# Substitutions in a nanobody against HndA

The site on HndA, an NADP-reducing hydrogenase subunit from Anaerohalosphaera lusitana, mixes greasy side chains and exposed backbone with long, charged residues. A binder has to cover the nonpolar surface without stranding polar groups, since burying one without a partner costs energy.

All complexes here are predicted, and their effects on binding are computed rather than measured. Numbering is sequential along each chain, not an antibody scheme.

Target sequence: MFRRKKKLEITICMGSSCFSRGSRDSLEVLQKYLEEEGLEEKVDLRGALCMGNCKKGPNMVVSDEEYENVTPGTVVDIVKHHLERK

Starting nanobody: QVQLVESGGGSVQAGGSLRLSCAASGSTDSIEEMGWFRQAPGKEREGVAALDRDYGRTYYADSVKGRFTVSLDNAKNTVYLQMNSLKPEDTALYYCAALDFHKGPSGGYRFEIYWGQGTQVTVSA

The two are predicted to dock like this:
């Protein structure tokens, strides 16, 4: 019925350097948030091999906006901001 | 499980070309991205090039842009790296990588990165 709205696309860098800088922890925190709030159908979560700026910390892209140095402490707030605007 | 088999490495003089291949086999349906990393002796492994299977987007390290081209043959589950205008600095062990990102049997998102054994590229001055 209400399937015309596109899901929020989230891409998390998952290269070996990003893992050492916390991408795995951020993914776990985000996943728990989505499950607890029943938001899994509103989000299309994807991974990408990190090819570039791992020195700036773990990167995340939400829709067309790039976020650098994403942490477990900020990842939910970033995604919640985008979900509240939609 | 996914197995990756690289081939095409070798020795070449500066300015030469090589084409690396990486054939993927096994449970490949949830592989979202394939790419190439390299590691020179005494250095950390670095990303070289990658290709997103769903959207076809390609990514390149700045040091190889304009010289290397990544491509994918979906029918063969094979990713290629065409390396042109090779420099001694490109000397390294080149690894194929595949990112498997999916929802696991217990729920939740899971990912794994599969690695090949590596293929040596040596570029002489």
């Amino acid at each position: 019925m209400f399937r015309r709205k596109k899901k929020l696309e989230i891409t998390i860098c998952m290269g070996s350097s990003c893992f050492s800088r916390g991408s795995r922890d951020s993914l776990e925190v985000l996943q728990k948030y989505l499950e607890e709030e029943g938001l899994e159908e509103k989000v299309d979560l994807r991974g990408a091999l990190c090819m570039g700026n791992c020195k700036k910390g773990p990167n995340m892209v939400v829709s067309d906006e790039e976020y650098e140095n994403v942490t477990p402490g900020t990842v939910v707030d970033i995604v919640k901001h985008h979900l509240e605007r939609k | 499980q996914v197995q990756l088999v690289e081939s095409g490495g070798g020795s070449v003089q500066a300015g030469g070309s090589l084409r690396l291949s990486c054939a993927a086999s096994g449970s490949t349906d949830s592989i979202e991205e394939m790419g190439w990393f390299r590691q020179a002796p005494g250095k950390e492994r670095e990303g070289v090039a990658a290709l997103d299977r769903d959207y076809g987007r390609t990514y390149y390290a700045d040091s190889v842009k304009g010289r290397f081209t990544v491509s994918l043959d979906n029918a063969k589950n094979t990713v290629y790296l065409q390396m042109n205008s090779l420099k001694p600095e490109d000397t390294a062990l080149y690894y194929c990588a595949a990112l498997d990102f999916h929802k696991g049997p217990s729920g939740g998102y899971r990912f794994e990165i599969y690695w090949g054994q590596g293929t040596q590229v040596t570029v002489s001055a």

Each mutant is built on and compared with the baseline, the best design so far. Substitutions are always in the binder.

## Tryptophan in place of Phe101

Phe101, in CDR3, lies against the target's Met14, Leu27, Leu45, Arg46 and Gly47. The mutant scores level with the baseline and is not kept. Tryptophan touches the same residues, so its larger ring apparently adds little here.

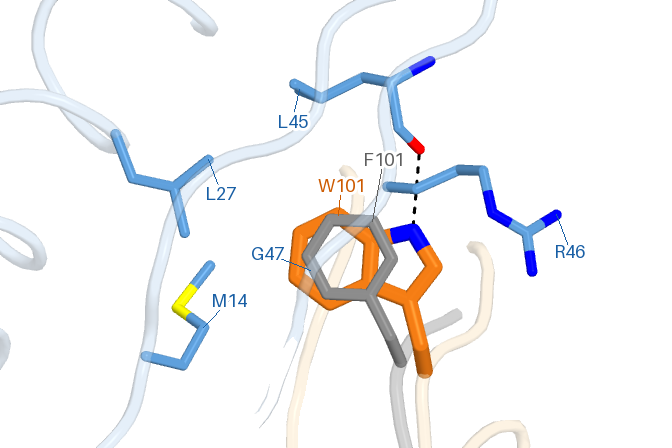
Tryptophan in place of Phe101 near target Met14, Leu27 and Leu45, with the old side chain gray, the new one orange and target residues blue. Dashes in these pictures mark polar contacts in a single prediction; the text goes by what most predictions agree on, which may be fewer bonds.

## Histidine in place of Ile113

Ile113, also in CDR3, contacts target Leu49. This substitution is expected to reduce affinity. No reliable binding arrangement emerges, leaving the cause unclear.

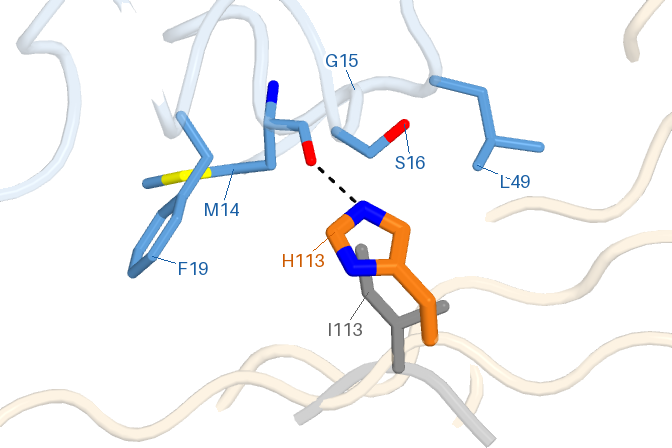
Histidine in place of Ile113 near target Met14, Ser16 and Leu49.

## Isoleucine in place of Glu33, glutamine in place of Phe101

Glu33, in CDR1, touches target Ala48 and Leu49 and hydrogen-bonds to the latter's backbone, while Phe101 covers the patch around target Met14. The mutant scores below the baseline. Its placement is uncertain, and losing either the bond or the ring could be responsible.

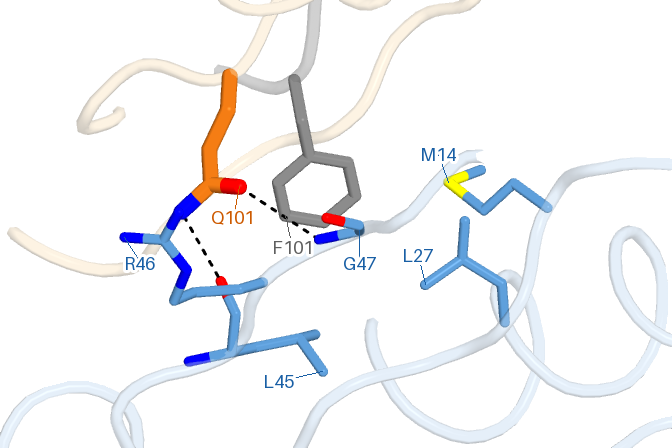
Glutamine in place of Phe101 near target Met14, Leu27 and Leu45.

## Glycine in place of Met34, threonine in place of Phe101 and Ile113

Met34 only grazes target Leu49, Ile113 rests on it, and Phe101 covers the neighboring patch. Together the substitutions are expected to reduce affinity. The model finds no dependable fit, perhaps because all three remove nonpolar bulk.

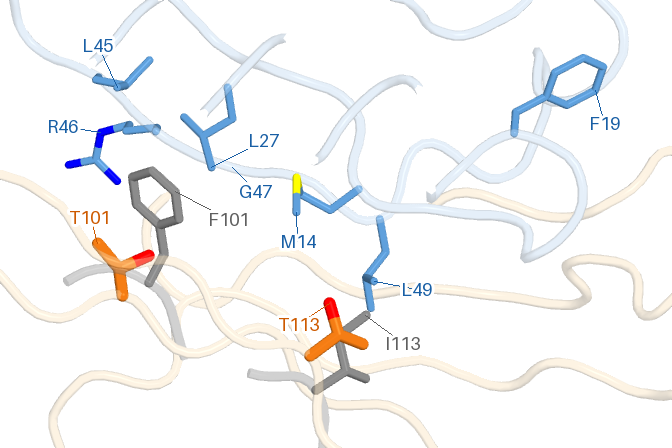
Threonine in place of Phe101 and Ile113 near target Met14, Leu27 and Leu49.

## Tryptophan in place of Gly108

Gly108, in CDR3, hardly reaches target Gln31 and Glu35. The mutant scores above the baseline and replaces it. Tryptophan lies along the target's helical Glu28, Gln31, Lys32 and Glu35, whose side-chain methylenes probably give the ring a surface that glycine could not use.

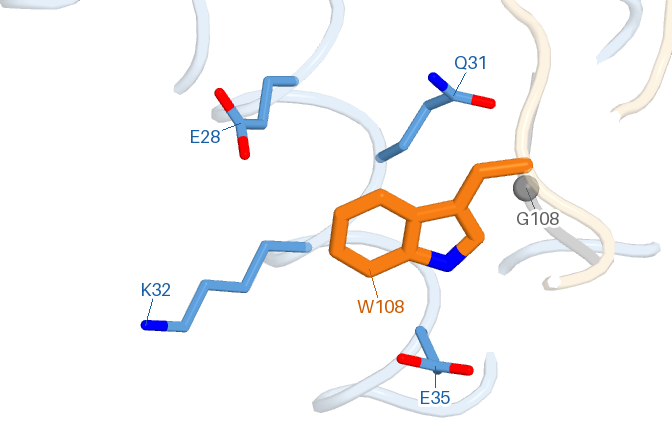
Tryptophan in place of Gly108 near target Glu28, Gln31, Lys32 and Glu35.

## Tryptophan in place of Tyr109

Tyr109 contacts target Leu45, and its backbone hydrogen-bonds to target Gln31. The mutant scores below the baseline. Both contacts survive and binder Phe111 loses touch with target Ser23, which hardly explains the result.

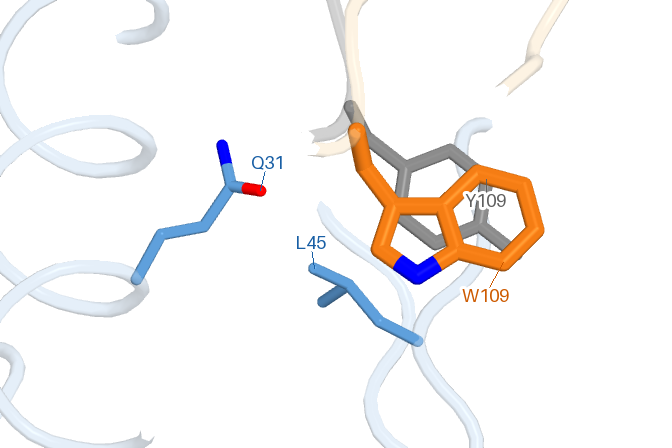
Tryptophan in place of Tyr109 near target Gln31 and Leu45.

## Methionine in place of Leu99, isoleucine in place of Tyr109 and Phe111

Leu99 meets target Met14 and Gly47 through Leu49, Tyr109 meets Gln31 and Leu45, and Phe111 meets Met14, Ser23 and Arg24. This combination is expected to reduce affinity sharply. The complex is too uncertain to interpret, but keeping side chains greasy seems insufficient.

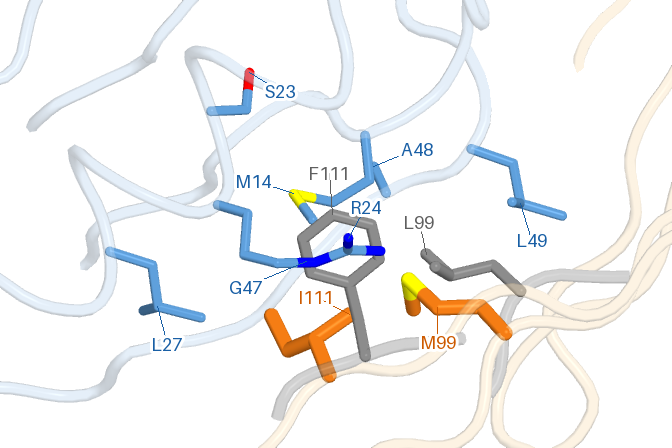
Methionine in place of Leu99 and isoleucine in place of Phe111 near target Met14, Arg24 and Leu49.

## Tryptophan in place of Phe101, with Trp108 present

Phe101 now touches target Met14, Leu27, Arg46 and Gly47. The substitution is expected to enhance affinity and joins the baseline. Tryptophan also reaches target Leu45, which phenylalanine no longer touches in this background. That may explain why the same change was neutral earlier.

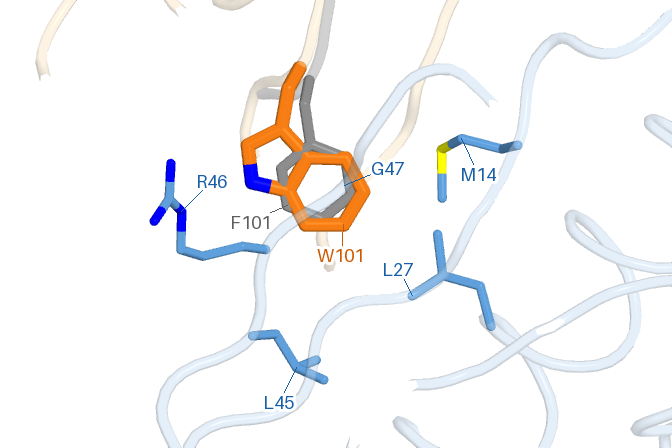
Tryptophan in place of Phe101 near target Met14, Leu27 and Leu45.

## Leucine in place of Phe111

Phe111 rests on target Met14 and Arg24, and its backbone hydrogen-bonds to that arginine. The mutant scores far below the baseline. Leucine contacts target Met14, Leu27 and Gly47 as the binder shifts, and binder Trp101 loses Met14 and Leu27. Leucine may be intruding on the tryptophan's patch.

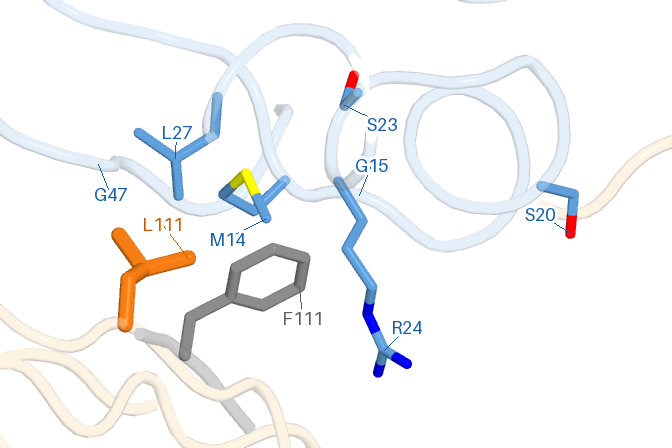
Leucine in place of Phe111 near target Met14, Arg24, Leu27 and Gly47.

## Tryptophan in place of Tyr109, with Trp101 present

Tyr109 still engages target Gln31 and Leu45. The substitution is expected to reduce affinity greatly. Tryptophan keeps the backbone bond but leans on Gln31 instead of Leu45. Binder Trp108 loses target Glu35 and Phe111 loses its hydrogen bond, suggesting that the larger ring disturbs the loop.

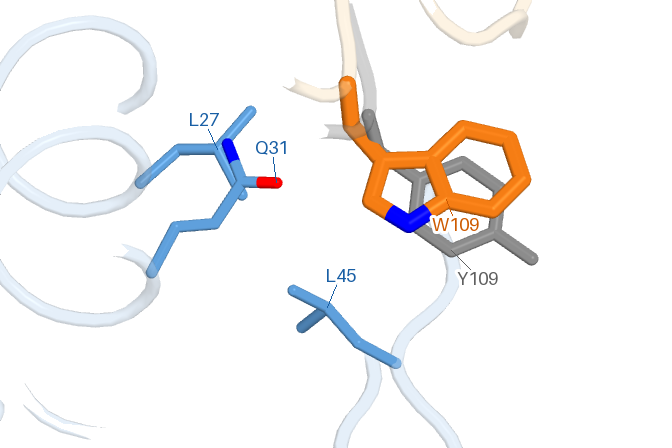
Tryptophan in place of Tyr109 near target Leu27, Gln31 and Leu45.

## Glutamate in place of Tyr109

The tyrosine side chain sits against target Leu45. This mutant scores far below the baseline. No trustworthy complex results, though a charge would plausibly be a poor partner for leucine.

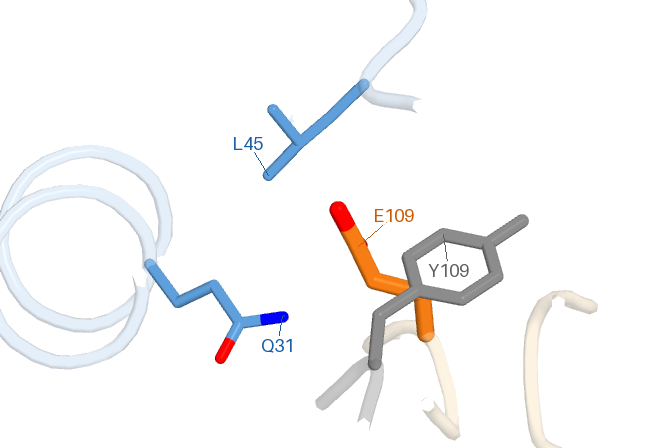
Glutamate in place of Tyr109 near target Gln31 and Leu45.

## Tryptophan in place of Phe111

Phe111 contacts target Met14 and Arg24. The mutant scores below the baseline. Tryptophan adds target Leu27, but the backbone bond to Arg24 disappears and binder Ile113 leaves target Gly15, so the extra bulk may unsettle its neighbors.

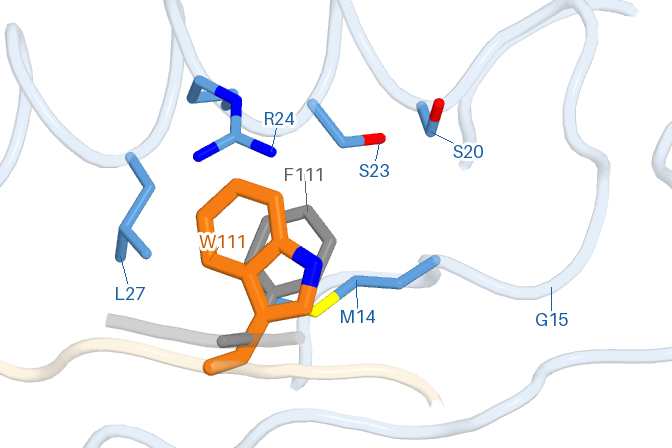
Tryptophan in place of Phe111 near target Met14, Arg24 and Leu27.

## Arginine in place of Tyr59, tyrosine in place of Phe111, histidine in place of Ile113

Tyr59, in CDR2, touches target Met51, Phe111 touches Met14 and Arg24, and Ile113 touches Gly15 and Leu49. The trio is expected to enhance affinity and is carried forward.

Arg59 retains Met51 and hydrogen-bonds to the target's Leu49 backbone. Tyr111 covers target Met14 and Leu27, while His113 contacts Met14 and Ser16 and bonds to the Met14 backbone. Satisfying backbone groups may help, but credit cannot be divided, and histidine alone scored below an earlier baseline.

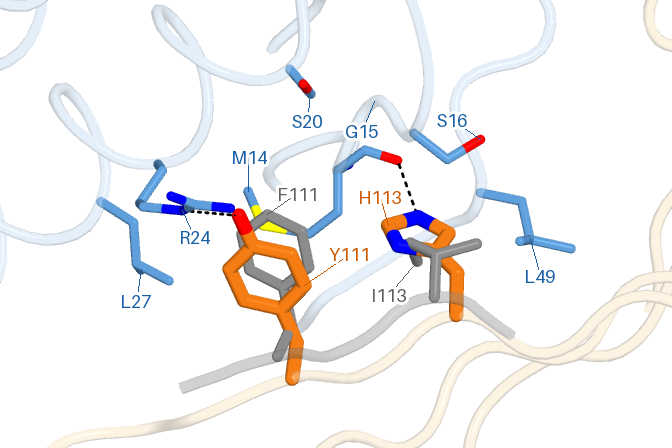
Tyrosine in place of Phe111 and histidine in place of Ile113 near target Met14, Ser16 and Leu27.

## Glutamine in place of Trp101 and Tyr111

Both rings cover target Met14 and Leu27, and Trp101 also hydrogen-bonds to the target's Leu45 backbone. The mutant scores far below the baseline. Its binding mode is unresolved, but two amides probably shield this greasy patch poorly.

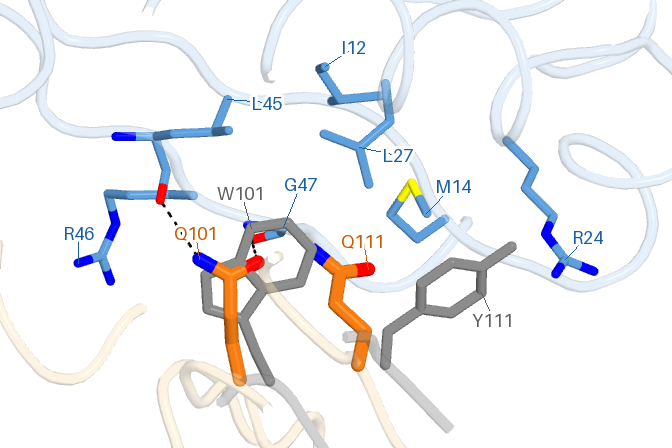
Glutamine in place of Trp101 and Tyr111 near target Met14, Leu27 and Leu45.

## Glutamate in place of Tyr111

Tyr111 lies against target Met14 and Leu27. Predicted affinity is essentially unchanged, and tyrosine stays. Glutamate keeps Met14 and forms a salt bridge with target Arg24, which may offset losing Leu27.

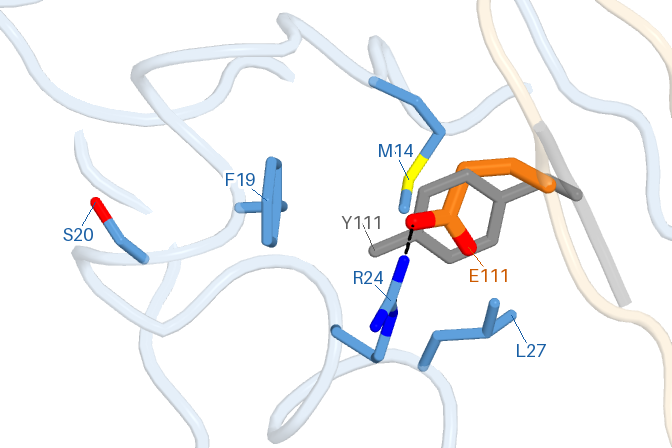
Glutamate in place of Tyr111 near target Met14, Arg24 and Leu27.

## Leucine in place of Glu32, tryptophan in place of Glu33

Glu32 just brushes target Arg46 and Gly47, while Glu33 touches Ala48 and bonds to the Leu49 backbone. The mutant scores above the baseline and takes over. Leu32 rests on target Arg46, and Trp33 covers Ala48 and Leu49 while hydrogen-bonding to the Gly47 backbone. Binder Arg59 loses its hydrogen bond, but the pair's added nonpolar contact probably outweighs that.

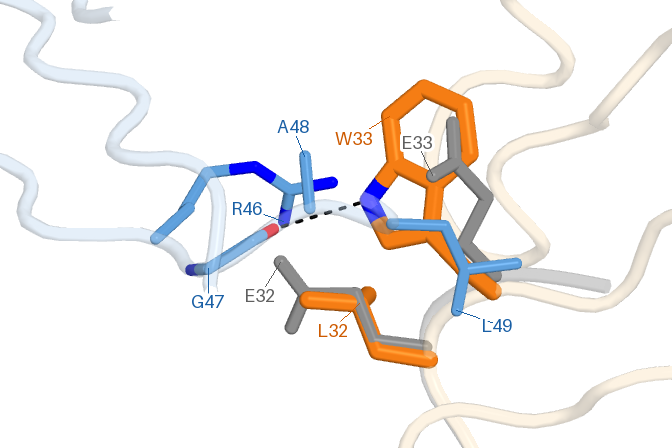
Leucine in place of Glu32 and tryptophan in place of Glu33 near target Arg46 through Leu49.

## Leucine in place of Trp33, tyrosine in place of Trp101, phenylalanine in place of His113

These residues hydrogen-bond to the target backbone at Gly47, Leu45 and Met14, respectively. The combination is expected to reduce affinity severely. The model cannot place the binder confidently. Removing three ring NH groups is a plausible cause, though shape changes too.

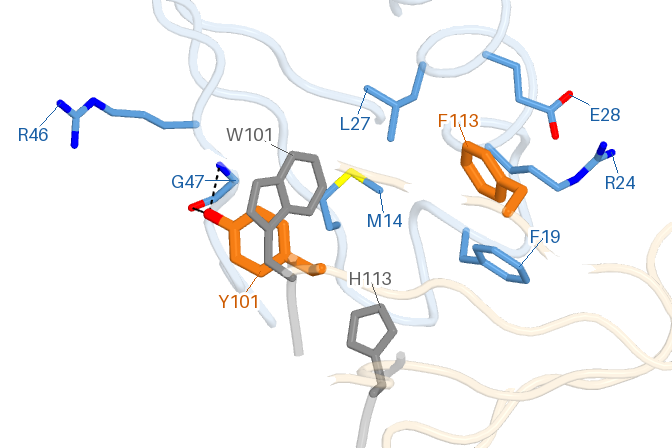
Tyrosine in place of Trp101 and phenylalanine in place of His113 near target Met14, Leu27 and Gly47.

## What the predictions favor against HndA

The best design carries Leu32, Trp33, Arg59, Trp101, Trp108, Tyr111 and His113. It scores far above the start, with a confidently predicted interface.

Final nanobody: QVQLVESGGGSVQAGGSLRLSCAASGSTDSILWMGWFRQAPGKEREGVAALDRDYGRTRYADSVKGRFTVSLDNAKNTVYLQMNSLKPEDTALYYCAALDWHKGPSGWYRYEHYWGQGTQVTVSA

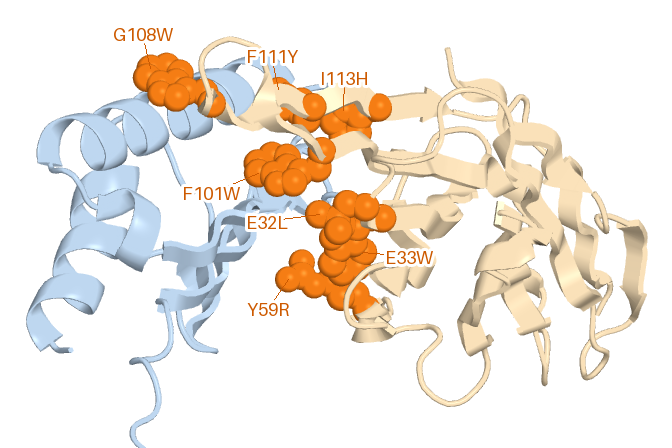
The final complex, with the target pale blue, the binder pale orange and side chains that differ from the start as orange spheres.

The predictions favor nonpolar cover over the target's Met14, Leu27 and Leu45 through Leu49. Binder Leu99 supplies some, while Trp33, Trp101 and His113 combine cover with hydrogen bonds to the target backbone. Of those three, only Trp101 shows a gain on its own, and only with Trp108 present. Trp108 itself suits the target helix around Gln31. At the rim, binder Asp52 and Asp54 pair with target Arg46, and Arg57 with target Glu9, although these positions are untested.

Binder position 109 prefers tyrosine to tryptophan or glutamate. Position 111 accepts phenylalanine, tyrosine or a glutamate that reaches target Arg24, but disfavors leucine and tryptophan. Combinations that put small or polar side chains at 101, or strip out the backbone-bonding rings together, are best avoided.